# Editing a nanobody against a DUF1127 protein

The target is a DUF1127 domain-containing protein from Rhodobacterales: MANMNTLAPHVSGSTFGQVIIDTIADLRDRRAQRAVYRRVYNELSAMGPRELADIGISRNNIAEIAKQSAYGL

The starting binder is a 113-residue nanobody: EVQLVESGGGVVQPGGSLRLSCVASRIDFSLLLMAWYRQTPGNQRDWLATIIVGDATLYADSVKGRFTVSRDNAKNTVYLQMNSLRPEDTALYYCRDVRKGYWGQGTLVTVSS

Structure prediction before any mutation:
Amino acid sequence: MANMNTLAPHVSGSTFGQVIIDTIADLRDRRAQRAVYRRVYNELSAMGPRELADIGISRNNIAEIAKQSAYGL
Amino acid sequence: EVQLVESGGGVVQPGGSLRLSCVASRIDFSLLLMAWYRQTPGNQRDWLATIIVGDATLYADSVKGRFTVSRDNAKNTVYLQMNSLRPEDTALYYCRDVRKGYWGQGTLVTVSS
């Protein structure tokens, strides 16, 4: 096996800088997920019963569907 | 203007598979709610599957376990993977942009020996 990690930049910058970058990415991801949840919830909630039935959705399932769209649950 | 184009239909044997594609216009990219339907002559369109932005998918009982809807947002495309096809799956298949109310022109699937 080649000498592992002798050339790999185990740090291409500050380790502290990488923690900050990762934290910002996590916050952006959570904000995007909530935006997806709200958008799906609002769009489905604005539809009438016939429109929902035409796409296989009941009003009782809107929150669960929005969660699945946003968070993959 | 928005346009939906279905493709991938054809003739297959019972038990066979087909993958349908539905390409949406780039101008008004609204793939929030896309759905697949099918229609036989003299009948109303039957709902088959819905895909919502993210991972949420829903299926009619008649196709659950055999059909899978998916999307590729980079290509503005929604897919319908159809497995274990039966003669009763013979129909004209449509995709729909539910928010915009747009329908494609359909792609024909024939399942026969």

The site is mostly helical. Target V40, L44, M47, I55, I57 and I65 offer a hydrophobic surface, accompanied by charged R39, E43 and D54 and polar Q68 and S69. The nanobody engages it with all three CDR loops and two framework residues, Y37 and W47. Numbering is sequential along each chain, with no antibody scheme applied.

Binding has not been measured; every structure and outcome here is a computed prediction. Each trial edits the best binder so far, called the reference, and is compared with it.

## 1. L33F/V98L

L33 in CDR1 rests against target L44, M47 and I55, and V98 in CDR3 also meets I55. Enlarging both brings a large predicted loss. The model cannot place the variant reliably, perhaps because the shared patch lacks room for the added bulk.

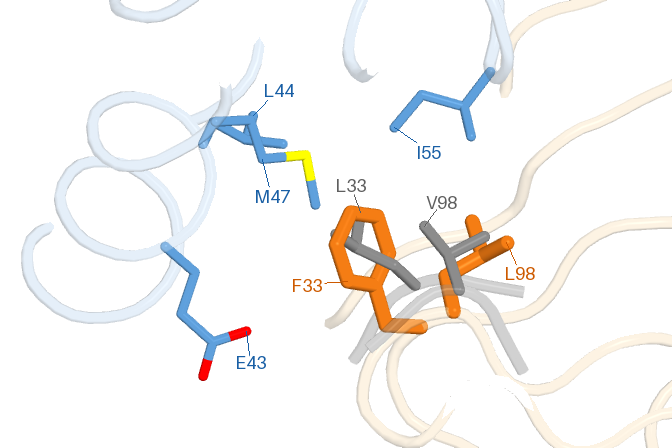
L33F/V98L near target L44, M47 and I55, with old side chains gray, new ones orange and target residues blue. These views use one predicted model apiece and draw its polar contacts as dashes; the discussion ignores those that don't recur across predictions.

## 2. I52V/V98W/R99K

I52 in CDR2 touches target V40, V98 touches target I55, and R99 in CDR3 forms a salt bridge with target E43. The ranking hardly moves, so the reference stays. V52 meets target V40 and I65, W98 finds target M47, and K99 keeps the bridge. Preserving each position's general chemistry may explain the tie.

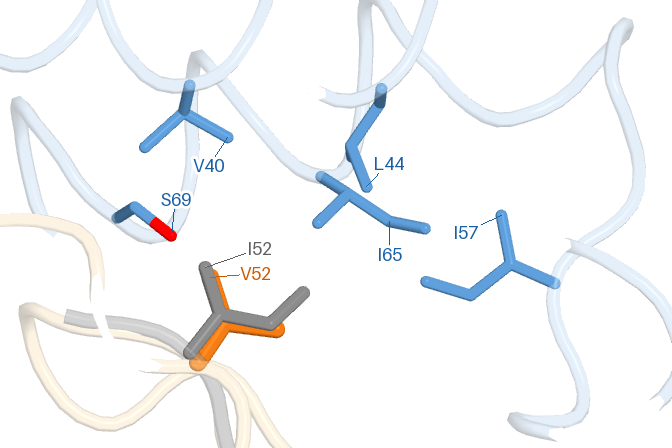
I52V among target V40, L44, I57 and I65.

## 3. D55Y/A56S/R96H

In CDR2, D55 has no lasting partner and A56 lies against target Q68 and S69, while R96 in CDR3 grazes target D54. This variant ranks lower. S56 gains hydrogen bonds to target I65 and S69, but binder W47 loses its bond to the target I55 backbone, possibly a poor exchange.

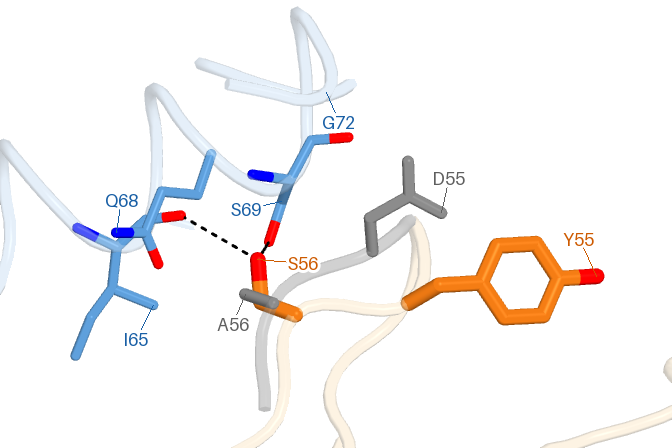
A56S and D55Y with target I65, Q68 and S69.

## 4. L33R/V53N/D55N

L33 sits on the hydrophobic patch, V53 in CDR2 hydrogen-bonds through its backbone to target S69, and D55 is unengaged. Together the edits are expected to hurt badly.

The binder shifts, with R33 pairing with target E43 and E51 and N53 bonding to E43. Binder R96 bridges to target D54 but approaches the like charge of target R50, and W47 again loses its backbone bond. The new charge at 33 may pull the binder away from a better fit.

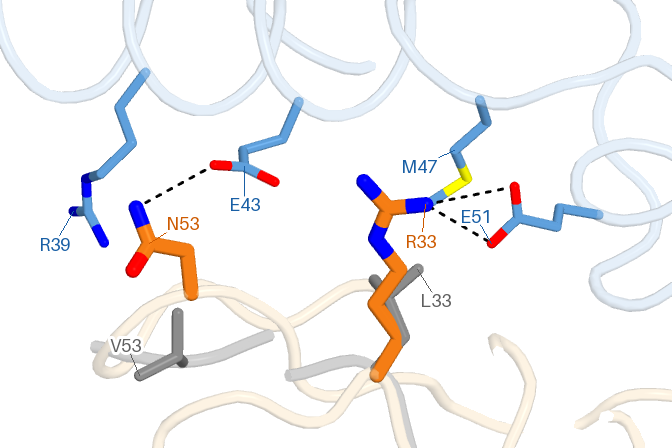
L33R and V53N near target E43, M47 and E51, with the old binder laid onto the new pose.

## 5. V53I/L58Q

V53 offers its backbone bond to target S69, and L58, also in CDR2, contacts target I57 and I65. The pair ranks higher and becomes the reference.

I53 keeps the bond and reaches target R39 and V40, while Q58 retains only I65. Binder L32 and L33 let go of target R39 and I55, respectively. Isoleucine's extra reach plausibly helps, though neither edit is tested alone.

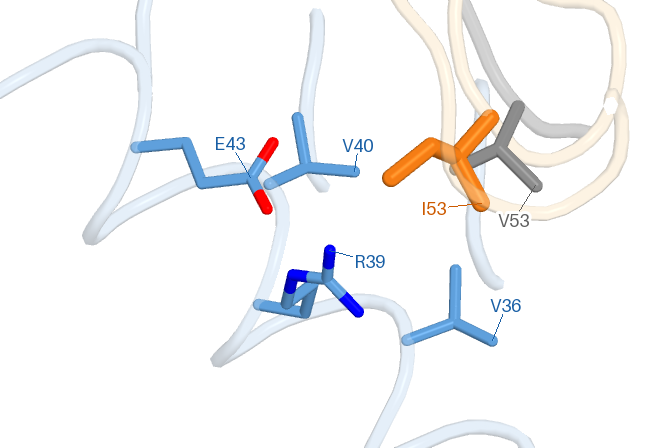
V53I beside target V36, R39 and V40.

## 6. L31I/A35D/I52H

In CDR1, L31 brushes target R39 and A35 brushes target I55, while I52 leans on target V40. The result ranks far worse, with no dependable binding arrangement. Aspartate and histidine may be too polar so close to hydrophobic residues, where they would have to shed water.

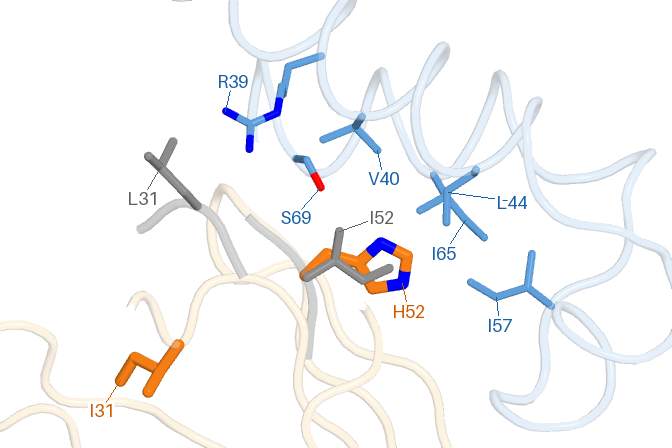
I52H and L31I laid onto the reference pose, with target R39, V40 and L44.

## 7. S30N/L32D/A56V

S30 and L32 in CDR1 have no consistent contact in this reference, and A56 meets target Q68 and S69. This is a predicted gain, and all three edits carry forward.

D32 forms a salt bridge with target R39, which N30 skims, and V56 keeps alanine's partners. Binder L33 regains target I55, while I53 and Q58 ease off target R39 and I65, respectively. The charge pair or valine's fuller shape could be responsible.

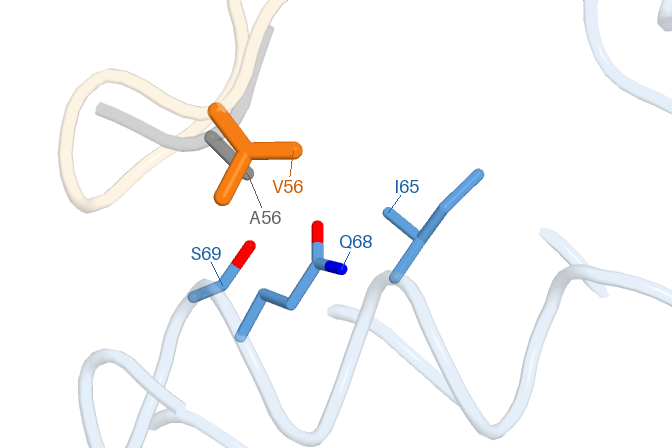
A56V next to target I65, Q68 and S69.

## 8. N30W/V56Q

N30 lightly touches target R39, and V56 sits against target Q68 and S69. The variant is predicted to bind more weakly. W30 finds no stable partner, while Q56 adds a hydrogen bond to the target Q68 backbone. As in trial 3, a polar side chain at 56 may gain less from bonding than it loses by leaving water.

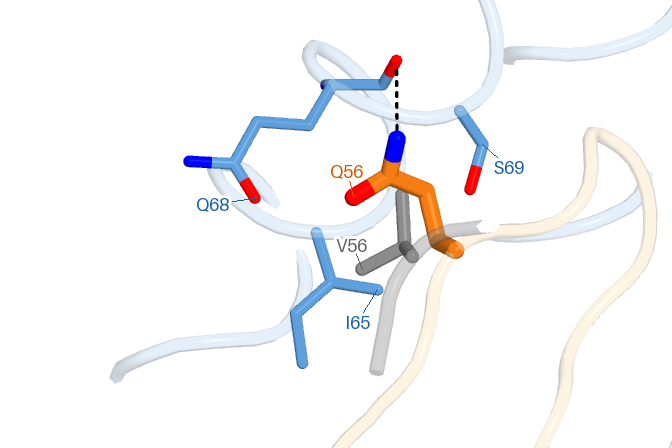
V56Q with target I65, Q68 and S69.

## 9. G54P/R96Y/R99T

G54 in CDR2 grazes target S69, R96 grazes target D54 and I55, and R99 pairs with target E43. The design ranks much lower.

P54 presses against target S69, Y96 disengages, T99 hydrogen-bonds to target E43, and L33 trades target I55 for E43. Proline may strain the loop, or R96's charge may be missed, but the contacts do not settle it.

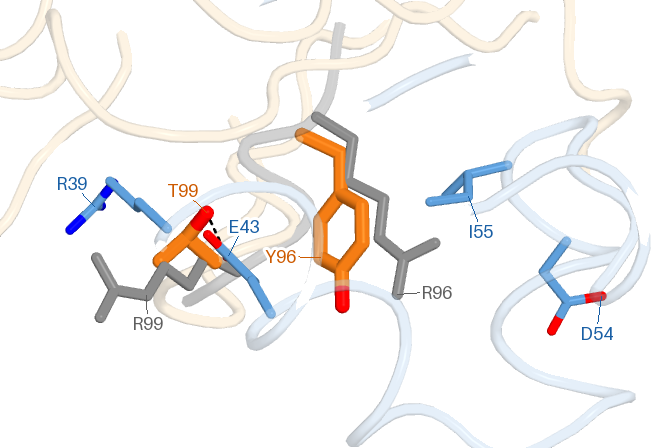
R99T and R96Y with target E43, D54 and I55.

## 10. D32G/Q58L/R99S

D32 and R99 form salt bridges with target R39 and E43, while Q58 skims target G56, I57 and I65. The prediction is essentially unchanged, and the reference stands. Both bridges vanish as L58 settles against target I57. Either these charge pairs contribute little or leucine makes up for them.

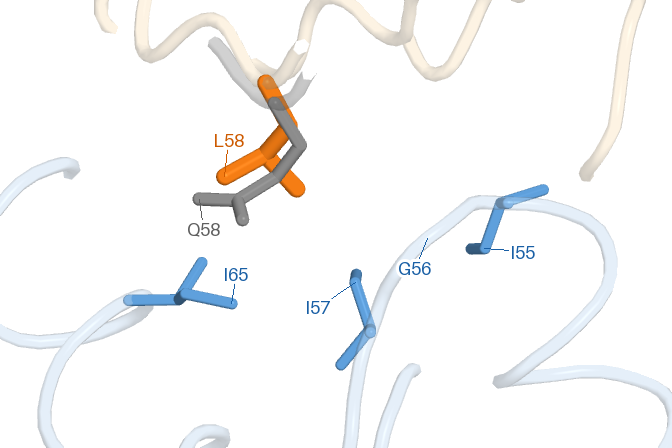
Q58L near target G56, I57 and I65.

## 11. F29S/N30S/R99G

F29 in CDR1 has no regular partner, N30 brushes target R39, and R99 bridges to target E43. The variant ranks about level and is not kept. S30 still brushes R39, G99 loses the bridge, and binder I53 regains contact with R39. Again, the bridge from 99 looks dispensable.

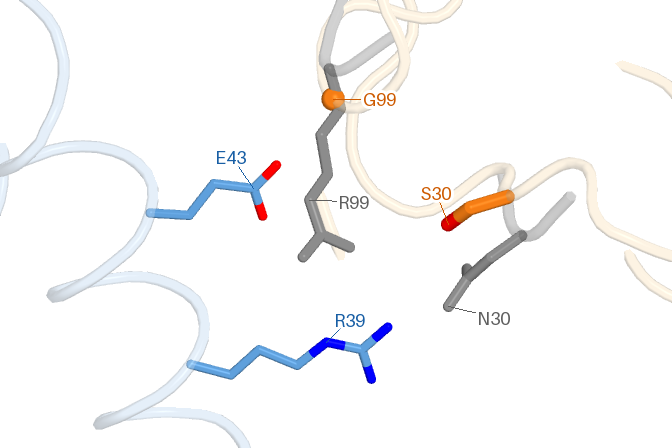
R99G and N30S with target R39 and E43.

## 12. R96E/R99D

R96 lies at the edge of target D54 and I55, and R99 pairs with target E43. Reversing both charges produces a large predicted loss and leaves the binder's position uncertain. Repulsion from the target's acids is the likely cause: reversing a charge can cost much more than removing it.

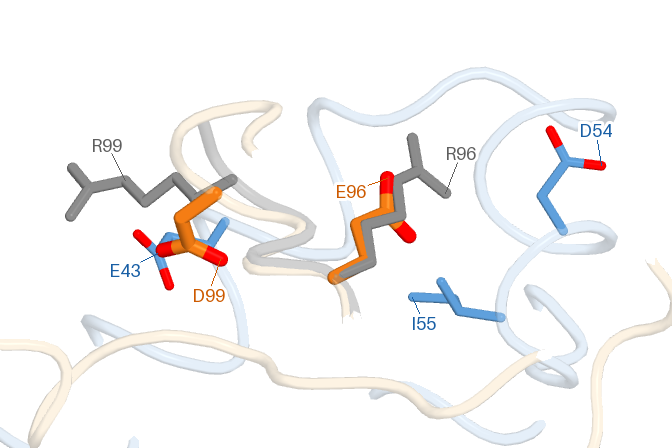
R96E/R99D laid onto the reference pose, near target E43 and D54.

## 13. D32E/I52L/G101D

D32 pairs with target R39, I52 touches target V40, and G101 in CDR3 makes no sustained contact. The variant ranks better and takes over as the reference.

E32 preserves the bridge and D101 stays unengaged. L52 now nestles against target L44, I57 and I65, although binder L33 loses target I55. Leucine branches farther from the backbone than isoleucine, which may suit this hydrophobic cluster, but its effect is not isolated.

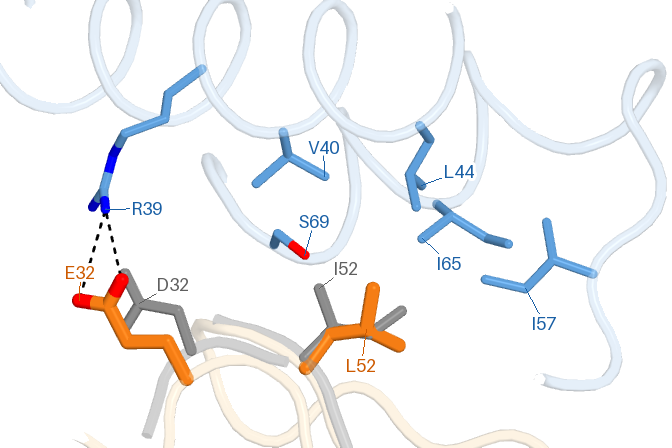
I52L and D32E with target R39, L44, I57 and I65.

## 14. V56L/V98N

V56 contacts target Q68 and S69, and V98 covers target I55. These edits are expected to hurt severely, and no convincing complex emerges. Asparagine probably makes a poor partner for hydrophobic I55, and leucine could crowd the helix.

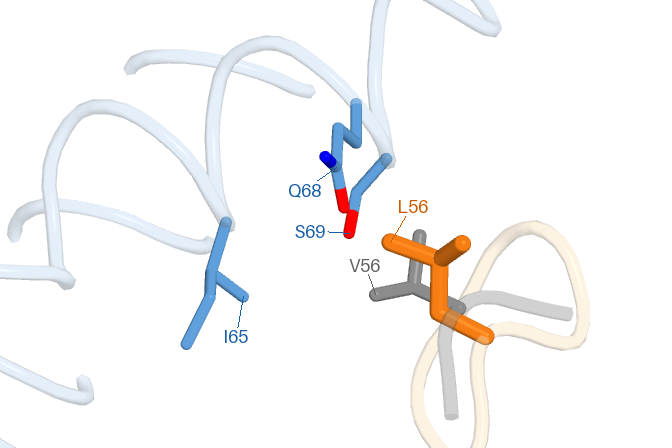
V56L beside target I65, Q68 and S69.

## 15. L52D/G54N/R99Y

L52 occupies the hydrophobic cluster, G54 skims target S69, and R99 pairs with target E43 close to positively charged R39. The ranking falls far lower, and the binder has no reliable placement. Burying aspartate among hydrophobic residues is the clearest suspect, although losing glycine's flexibility may also matter.

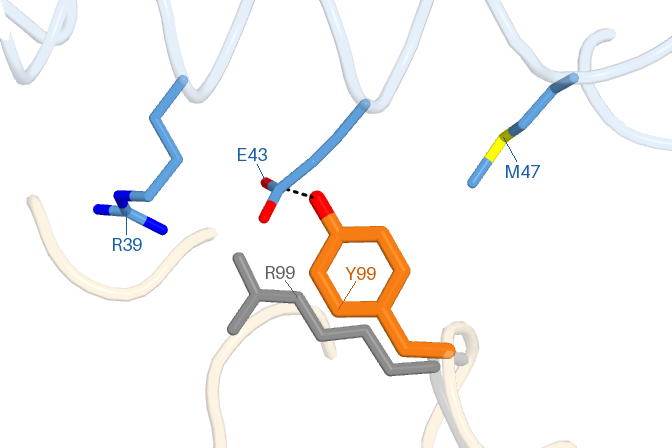
R99Y near target R39, E43 and M47.

## 16. E32Y/V56Y/R99P

E32 and R99 hold their bridges to target R39 and E43, and V56 meets target Q68 and S69. Weaker binding is predicted.

Y32 spreads over target R39, V40 and E43, adding backbone hydrogen bonds, while Y56 contacts target I65 and Q68 and P99 disengages. Despite some new contacts elsewhere, binder L52 loses target I65 and I53 loses target V40. The bulky rings may disturb the fit of CDR2.

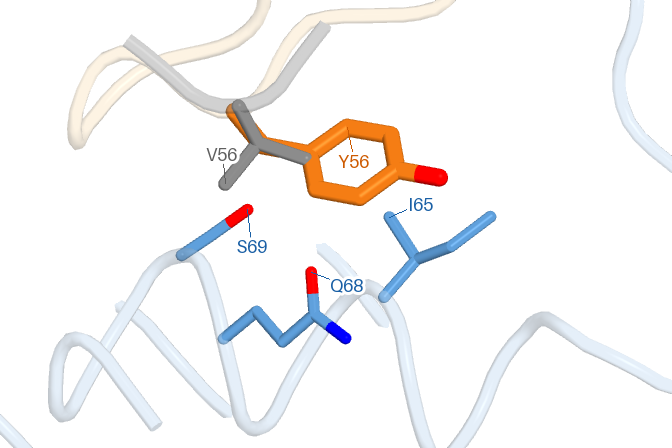
V56Y with target I65, Q68 and S69.

## 17. T50R/Q58M

T50 in CDR2 lies against target I55 and hydrogen-bonds to its backbone, while Q58 only grazes target G56, I57 and I65. The pair ranks far worse, without a trustworthy pose. A long, charged arginine probably cannot reproduce threonine's compact fit.

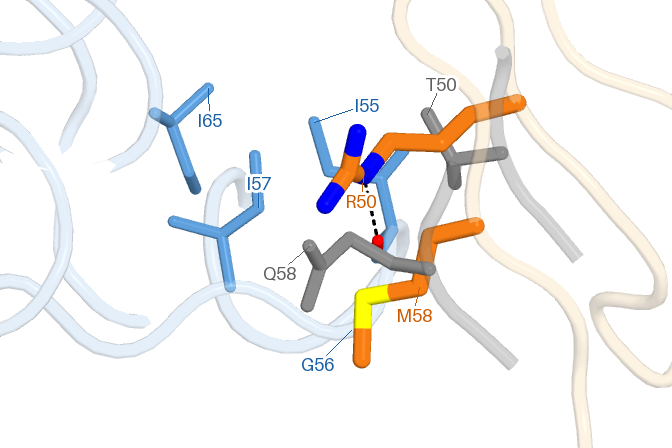
T50R/Q58M near target I55, G56, I57 and I65.

## What this target wants

The best design comes from trial 13 and ranks far higher than the start, with a confidently predicted interface. It carries S30N/L32E/I52L/V53I/A56V/L58Q/G101D.

Final sequence: EVQLVESGGGVVQPGGSLRLSCVASRIDFNLELMAWYRQTPGNQRDWLATILIGDVTQYADSVKGRFTVSRDNAKNTVYLQMNSLRPEDTALYYCRDVRKDYWGQGTLVTVSS

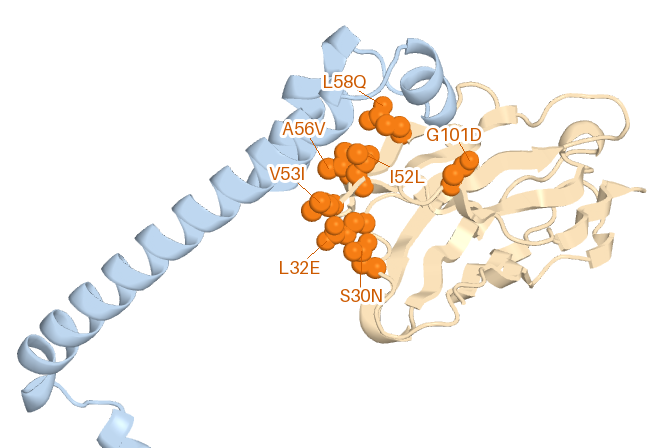
The final complex, with the target pale blue, the binder pale orange and side chains that differ from the start as orange spheres.

The predictions favor modestly sized hydrophobic side chains in CDR2: L52 against target L44, I57 and I65, I53 against target V40, and V56 against target Q68 and S69. They also favor preserving the hold on target D54 and I55, where binder Y37, W47 and T50 hydrogen-bond to the backbone and V98 supplies hydrophobic contact.

An acid at binder position 32 and a base at 99 complement target R39 and E43, though both bridges can disappear in a variant that ranks about the same.

Since edits always come in groups, the warnings are inferences. The predictions argue against charged or strongly polar replacements at binder positions 33, 35, 50, 52 and 98, acids facing target E43 and D54, and polar or bulky residues at 56. They also favor leaving binder G54 and R96 alone, as every variant replacing either ranks lower.